# Substitutions in a nanobody against a bacterial zinc finger protein

The target is a bacterial zinc finger protein: MGSESMLKEMVCITCPIGCHLTIRQDGEEIEVSGNTCPRGKQYAIAEMTHPTRMLTTTVVIKNAIYHQIPVISSAPIPFDKIEETMKLLKEVVVTAPVHEKDIIVKDIFGLGIDMIASRSMKRVD

The starting nanobody, numbered sequentially like the target: QVQLQESGGGLVQAGGSLRLSCAASGNTSSIYGMGWYRQAPGKEREFVAAITRRGVTFYADSVKGRFTISRDNAKNTVYLQMNSLKPEDTAVYYCASNSGTYWGQGTQVTVSS

Predicted starting complex, target first:
Amino acid sequence: MGSESMLKEMVCITCPIGCHLTIRQDGEEIEVSGNTCPRGKQYAIAEMTHPTRMLTTTVVIKNAIYHQIPVISSAPIPFDKIEETMKLLKEVVVTAPVHEKDIIVKDIFGLGIDMIASRSMKRVD
Amino acid sequence: QVQLQESGGGLVQAGGSLRLSCAASGNTSSIYGMGWYRQAPGKEREFVAAITRRGVTFYADSVKGRFTISRDNAKNTVYLQMNSLKPEDTAVYYCASNSGTYWGQGTQVTVSS
């Protein structure tokens, strides 16, 4: 009765059913209810322990009409790696031409995630 | 087009130090960063450290304060100074450029207790 606990509700997005999940976290233990299948429980645990987000930003490009080109991550990046990823991307320089979906940075920090060009840019030099 | 050659691995006692080197050759003007990954038996490869052309450094949490990455731009070489080594640092260490676009062959580091 003296321990702090957390209660959270979310909707499972892993299948069309869209189960309403109730998550209770008591210390390090996570209890999930409301899931119709085991994937709902796995989804809730992942969201509570390792939040991730897709990253969109720009990197420097040379020999193009613009000085920067937009890039997007190939998969959601762990939230606690976003700042380091942005720091790395400020160091990246590419040279035109670049084609949409070209890999700009491969396998960032060993995460299995690439940064990909989200548009094409022609060489103007 | 880029070749990476690691050196400096070996056997060392826990608490000891080792210095790894990675020399790059070929089309080195395309390299914006170089770094190190490692793989222990039965484990997935993990990021260790990286340094960019302009000298910005990155470290995995498990090595911060113990490992230092540096570079010699004139030689296209990066160094990993590994201090206070622990048995869990035992792994094959791979040099990589541009976040894993190019890889070296690996050098074994073994830390005995």
């Amino acid at each position: 009765m003296g321990s702090e606990s957390m209660l959270k509700e979310m909707v499972c997005i892993t299948c069309p059913i869209g189960c309403h999940l109730t998550i209770r976290q008591d210390g390090e233990e996570i209890e999930v209810s409301g899931n119709t299948c085991p994937r709902g429980k796995q989804y809730a645990i992942a969201e509570m322990t390792h939040p991730t987000r897709m990253l969109t930003t720009t990197v420097v490009i040379k020999n193009a009409i613009y000085h920067q080109i937009p890039v997007i991550s190939s998969a959601p990046i762990p939230f606690d790696k976003i700042e380091e990823t942005m720091k790395l991307l400020k160091e990246v320089v590419v040279t035109a031409p670049v084609h949409e979906k070209d890999i700009i940075v491969k396998d960032i920090f060993g995460l299995g995630i690439d940064m990909i060009a989200s548009r094409s840019m022609k060489r103007v030099d | 087009q880029v070749q990476l050659q690691e050196s400096g691995g070996g056997l060392v006692q826990a608490g000891g130090s080792l210095r790894l080197s990675c020399a790059a050759s070929g089309n080195t003007s395309s390299i914006y960063g170089m770094g190190w990954y490692r793989q222990a038996p039965g484990k997935e490869r993990e990021f260790v450290a990286a340094i960019t052309r302009r000298g910005v450094t990155f470290y995995a949490d498990s090595v911060k304060g113990r490992f230092t990455i540096s570079r010699d731009n004139a030689k296209n070489t990066v160094y990993l100074q590994m201090n206070s080594l622990k048995p869990e640092d035992t792994a094959v260490y791979y040099c990589a450029s541009n976040s894993g676009t190019y890889w070296g062959q690996g050098t074994q580091v073994t830390v005995s207790s």

All structures and binding effects here come from computation, and none has been measured.

## Trial 1

The substitution is R54->K, and the predicted effect is a looser hold on the target. In the binder's CDR2, R54 forms a salt bridge with E91 on a target helix. With lysine, no reliable binding arrangement emerges. The charge is preserved, so arginine's reach or its broad guanidinium group probably matters too. R54 stays.

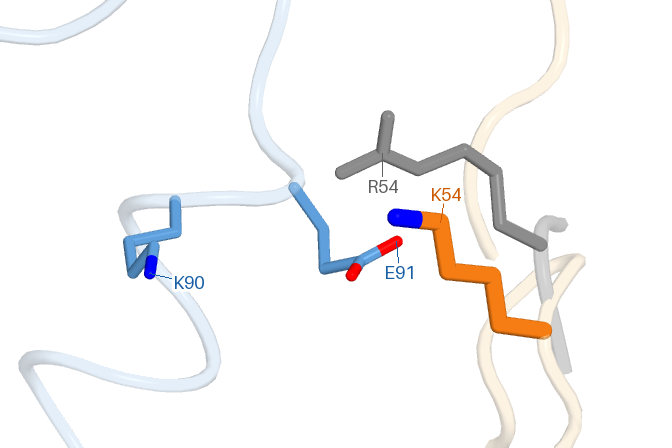
R54->K near target K90 and E91, with the old side chain gray, the new one orange and the target's residues blue. Here and below, any dashes link polar atoms that lie close in one sampled model; the description keeps to bonds found in a majority of the models.

## Trial 2

The model estimates that T52->E greatly diminishes binding. T52, also in CDR2, lies against target E91 and hydrogen-bonds to it, whereas the glutamate variant cannot be placed with confidence. A longer, negatively charged side chain would plausibly crowd and repel E91. Threonine is kept.

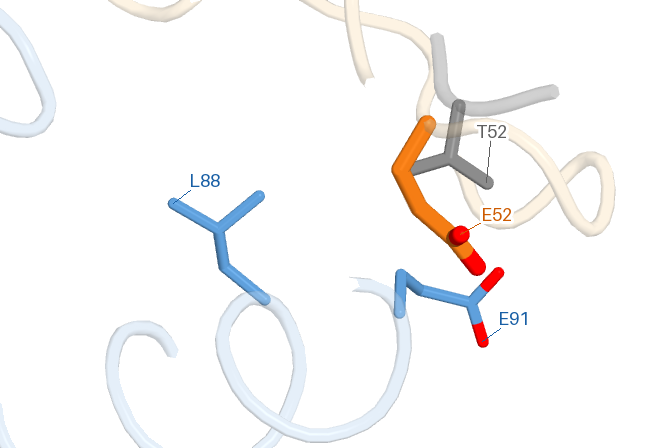
T52->E near target L88 and E91, with the variant laid onto the earlier design's pose.

## Trial 3

The T101->L variant may well bind more tightly than the best design so far, according to the prediction. Threonine at this CDR3 position has no lasting contact, and leucine just grazes target K106. Elsewhere, the binder's Y32 and Y37 gain hydrogen bonds to the backbone of target I104 and D107, respectively. The benefit may therefore come from better seating against this target loop. L101 is carried forward.

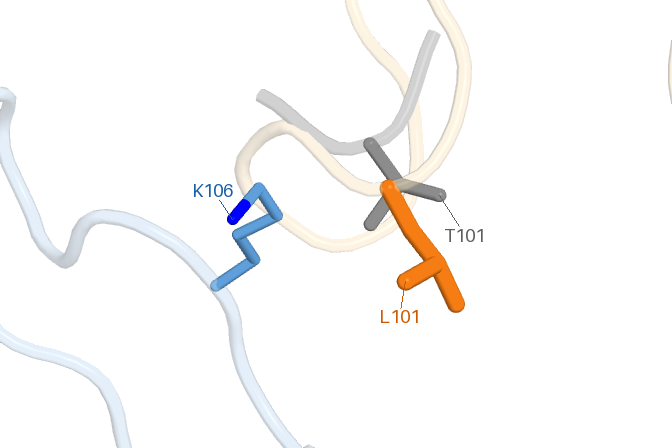
T101->L beside target K106.

## Trial 4

Were the binder to take on Y32->K, the expected result would be a large loss of binding. In CDR1, Y32 rests against target V92 and hydrogen-bonds to the backbone of I104. Lysine leaves the complex without a convincing pose, probably because a flexible, charged chain cannot replace a ring that offers both a nonpolar face and a well-placed hydroxyl. Y32 remains.

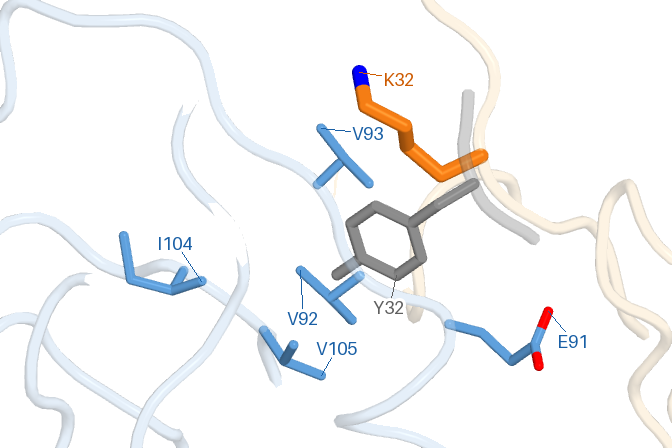
Y32->K among target E91, V92, V93, I104 and V105.

## Trial 5

With R54->Q, the modelled hold on the target is looser. Arginine both lies along target E91 and pairs with its charge. Glutamine preserves the packing but loses the salt bridge. Taken with the lysine result, this suggests that the position needs both charge and arginine's shape, and R54 is retained.

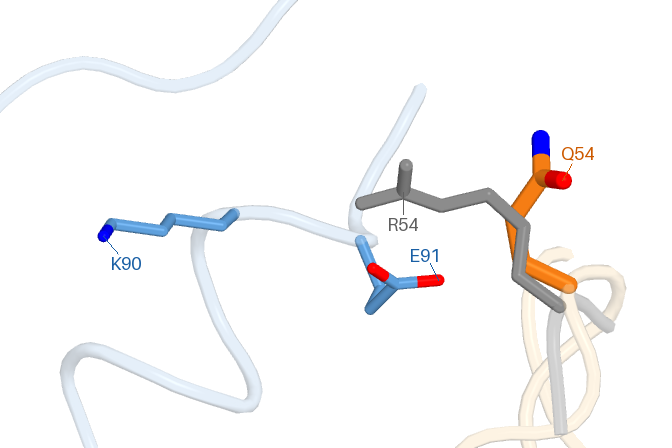
R54->Q near target K90 and E91.

## Trial 6

By the model's estimate, Y59->V leaves binding about the same. Neither tyrosine nor valine at this CDR2 position makes a persistent contact with the target, which probably explains the tolerance. The substitution is not adopted.

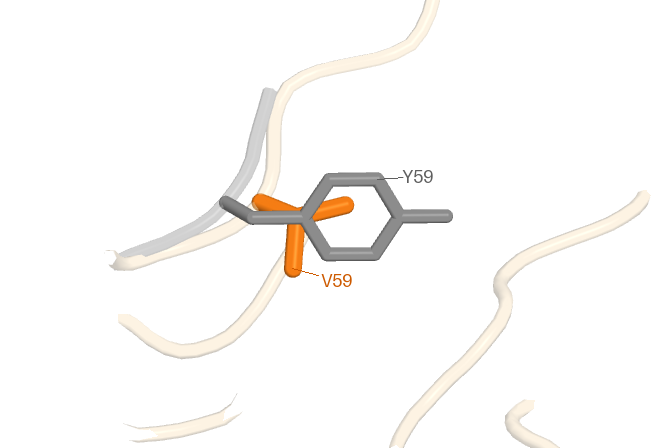
Y59->V, with no target residue close enough to be drawn.

## Trial 7

The S99->G variant is predicted to bind more tightly than the best design so far. This CDR3 serine brushes target L88, V105, K106 and D107, while glycine brushes only V105 and K106. Around it, the binder's N98 gains a backbone-to-backbone hydrogen bond with K106, L101 settles against K106, and Y32 meets V105. Removing the side chain seems to give CDR3 the room or flexibility to fit the target loop more closely. G99 joins L101.

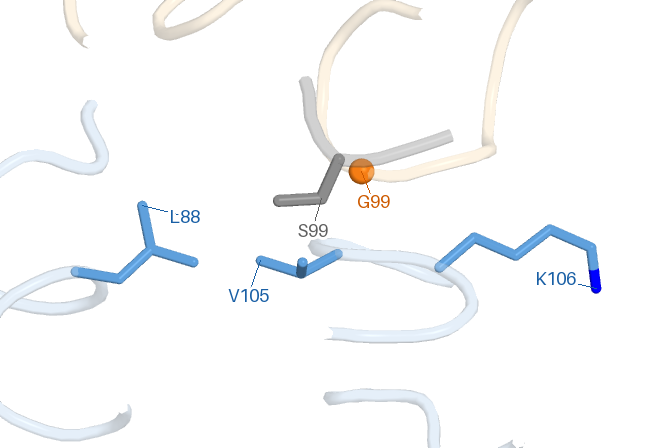
S99->G near target L88, V105 and K106.

## Trial 8

Introducing T28->I would bring essentially no change in computed binding. This CDR1 position has no steady contact before or after, so the added hydrophobic surface apparently finds nothing to cover. T28 stays.

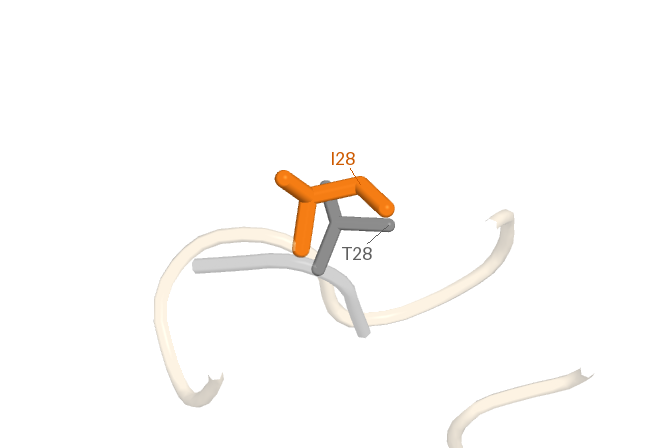
T28->I, with no target residue near enough to show.

## Trial 9

For F58->Y, the predicted hold is much looser. In CDR2, F58 nestles against target K87 and L88 on the helix and F109 on the loop. The tyrosine variant has no dependable pose. Since only a hydroxyl is added, the likely cause is a snug, largely nonpolar site with no room or partner for it. Phenylalanine is kept.

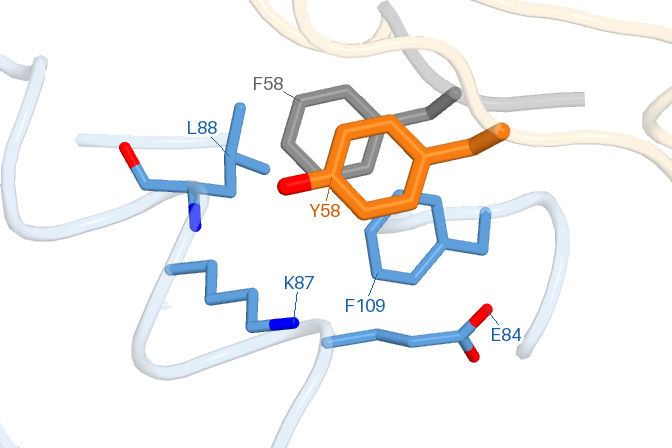
F58->Y among target E84, K87, L88 and F109.

## Trial 10

The model estimates that T57->P sharply reduces binding. This CDR2 threonine only skims target K87. Proline loses that contact, and the binder shifts on the target. So light a contact hardly explains the loss, and it is more likely that proline's restricted backbone disturbs the segment carrying F58. T57 is retained.

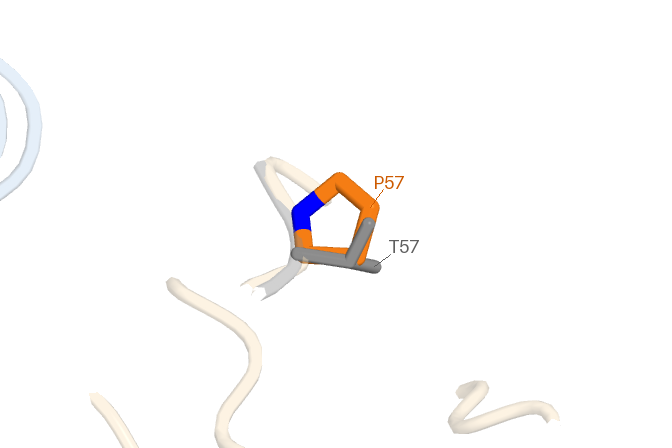
T57->P, with no target residue close enough to appear.

## Trial 11

The T52->P variant is expected to bind far less tightly than the best design so far. Threonine's packing and hydrogen bond with target E91 give way to an uncertain pose. Proline has no hydroxyl to donate and may also distort CDR2. Together with the glutamate result, this points to a need for a small hydrogen-bond donor, so T52 remains.

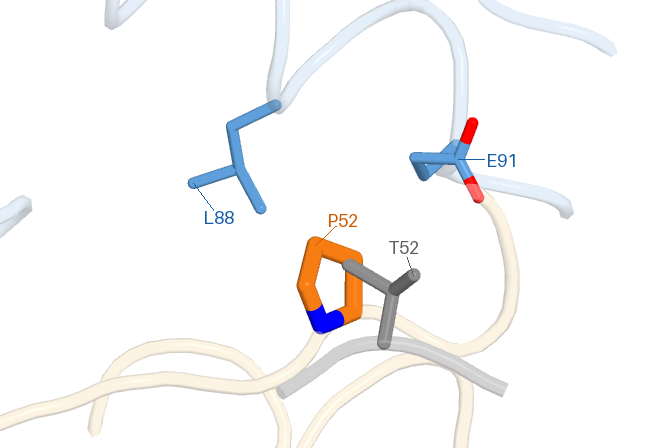
T52->P near target L88 and E91, with the variant superimposed on the earlier design's pose.

## Trial 12

Were the binder to adopt L101->V, the predicted loss of binding would be large. Leucine lies against target K106, whereas valine makes only glancing contact with I104 and K106. Like the original threonine, valine is short and branches close to the backbone, so hydrophobicity without leucine's reach appears insufficient. L101 stays.

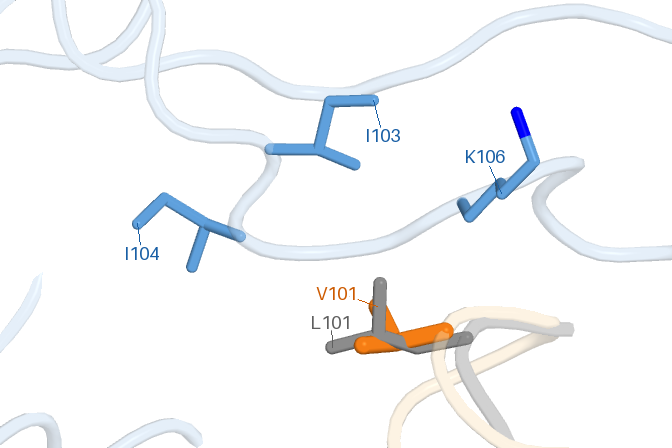
L101->V near target I103, I104 and K106.

## Trial 13

With G100->A, the computed hold becomes tighter. Both residues at this CDR3 position make the same backbone-to-backbone hydrogen bond with target K106, so the contacts do not explain the gain. Alanine may help by restraining the loop in its bound shape. A100 is carried forward with G99 and L101.

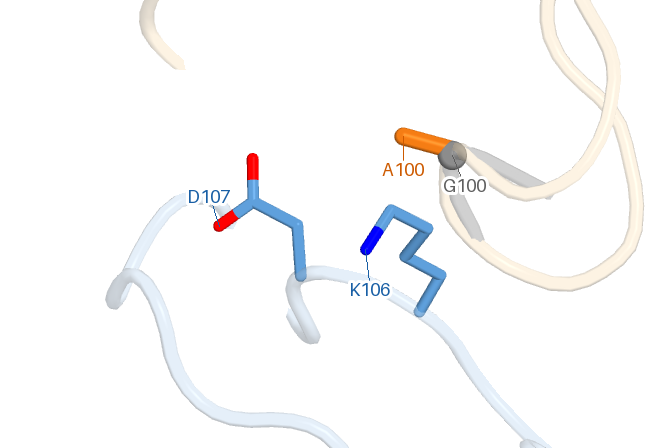
G100->A beside target K106 and D107.

## Trial 14

In the model, S29->D has no clear effect on binding. Neither serine nor aspartate at this CDR1 position engages the target consistently, so the new charge presumably faces solvent. The design keeps S29.

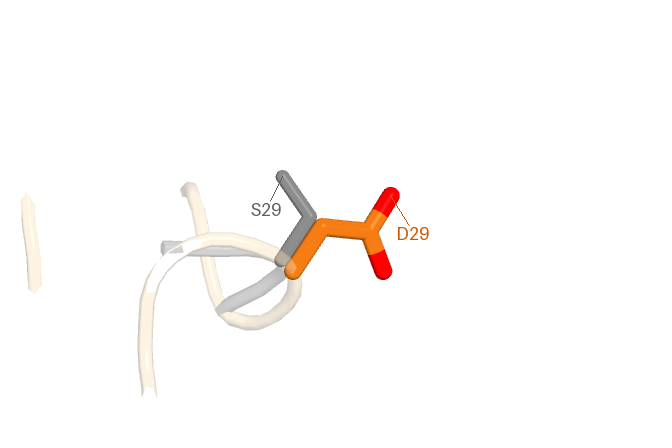
S29->D, with no target residue within drawing range.

## Trial 15

The L101->D variant is predicted to bind much less tightly than the best design so far. Leucine now lies against target I103 and K106, while aspartate holds on to neither, despite the lysine's opposite charge. The binder's A100 gains packing with K106, but N98 loses its backbone hydrogen bond to that residue. The position seems to need nonpolar contact with the lysine's carbon chain more than a charge to match its tip. Leucine is retained.

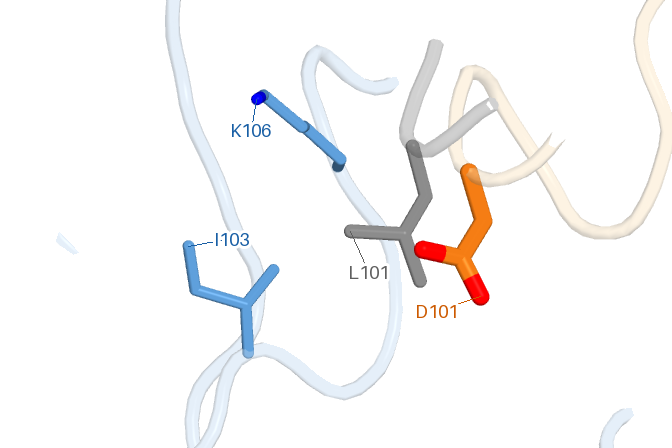
L101->D near target I103 and K106.

## Trial 16

Making F58->L would cause a large loss of modelled binding. Leucine keeps target F109 and picks up E84, but gives up K87 and L88. The binder's R54 trades its salt bridge with E91 for a hydrogen bond involving backbone, V56 leaves K87, and Y32 leaves V105. New packing between A100 and K106 does not compensate. The smaller side chain apparently cannot fill the ring's place between helix and loop, and F58 stays.

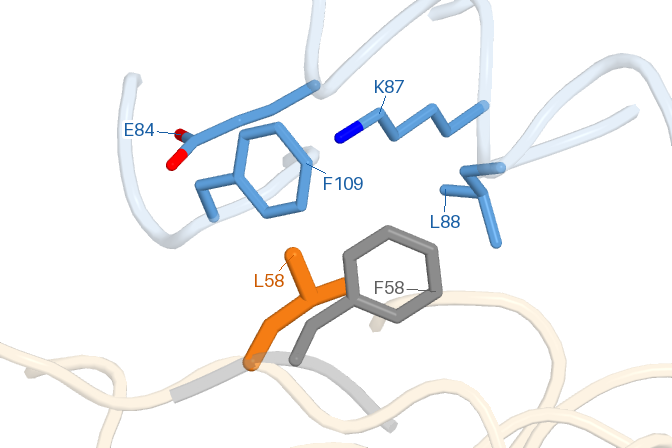
F58->L among target E84, K87, L88 and F109.

## Trial 17

For G33->V, the predicted hold is tighter. Glycine at this CDR1 position makes no sustained contact, but valine reaches target L88, and the neighbouring Y32 shifts its packing from target V105 to I104. Valine probably fills a gap beside the hydrophobic face of the helix. V33 is added to G99, A100 and L101.

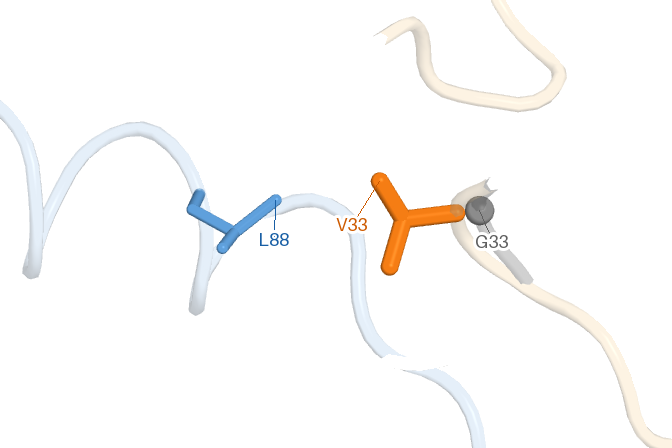
G33->V beside target L88.

## Trial 18

With V33 in place, the model estimates that F58->L greatly weakens binding. Leucine again exchanges target K87 and L88 for E84 while keeping F109. The binder's R54 gains a hydrogen bond to E91 involving backbone, but V56 loses contact with K87 and E91. The extra packing from V33 evidently does not make the ring dispensable, so F58 is kept.

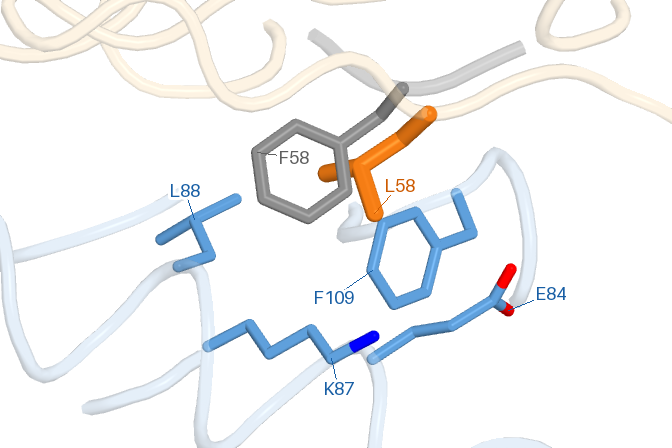
F58->L in the V33 design, among target E84, K87, L88 and F109.

## Trial 19

The N98->W variant is expected to bind far less tightly than the best design so far. In CDR3, asparagine's backbone hydrogen bond to target K106 is replaced by tryptophan packing against L88 and V105. The binder's G99 gains a backbone bond to I104, but Y32 moves to V93, losing V92 and both its packing and its hydrogen bond with I104. The bulky ring seems to buy its own contacts by displacing more valuable ones. N98 remains.

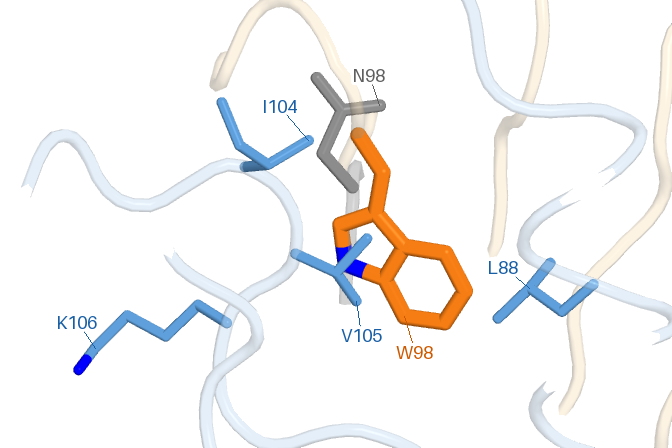
N98->W among target L88, I104, V105 and K106.

## What this target wants

The best design overall carries G33->V/S99->G/G100->A/T101->L. It is predicted to bind far better than the starting nanobody, with a confidently modelled interface.

Its sequence is: QVQLQESGGGLVQAGGSLRLSCAASGNTSSIYVMGWYRQAPGKEREFVAAITRRGVTFYADSVKGRFTISRDNAKNTVYLQMNSLKPEDTAVYYCASNGALYWGQGTQVTVSS

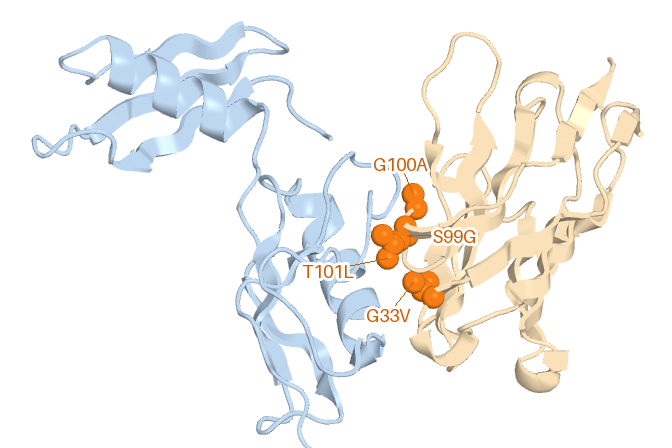
The whole final complex, with the target pale blue, the binder pale orange and the side chains that differ from the start as orange spheres.

Along the target's helix, the predictions favor a small hydroxyl-bearing threonine at binder position 52 and arginine at 54, both engaging E91. They favor phenylalanine at 58, spanning target K87, L88 and F109, and a compact hydrophobic valine at 33 against L88. The binder's V56 also covers K87 and E91.

Along the target's loop, they favor hydrogen bonds to the backbone: from binder Y32 to I104, Y37 to D107, and N98 and A100 to K106. Y32 also packs against target V92 and I104. CDR3 does best with glycine at 99, alanine at 100 and leucine at 101, the last reaching target I103 and K106. In the framework, R45 pairs with target D107 and F47 meets F109, although neither was varied.

The predictions disfavor acid at binder position 52 or 101, a shorter side chain at 101, proline at 52 or 57, lysine at 32 and a bulky ring at 98. Even conservative replacements of R54 and F58 are costly in the model, while the substitutions tried at 28, 29 and 59, which make no steady contact with the target, matter little.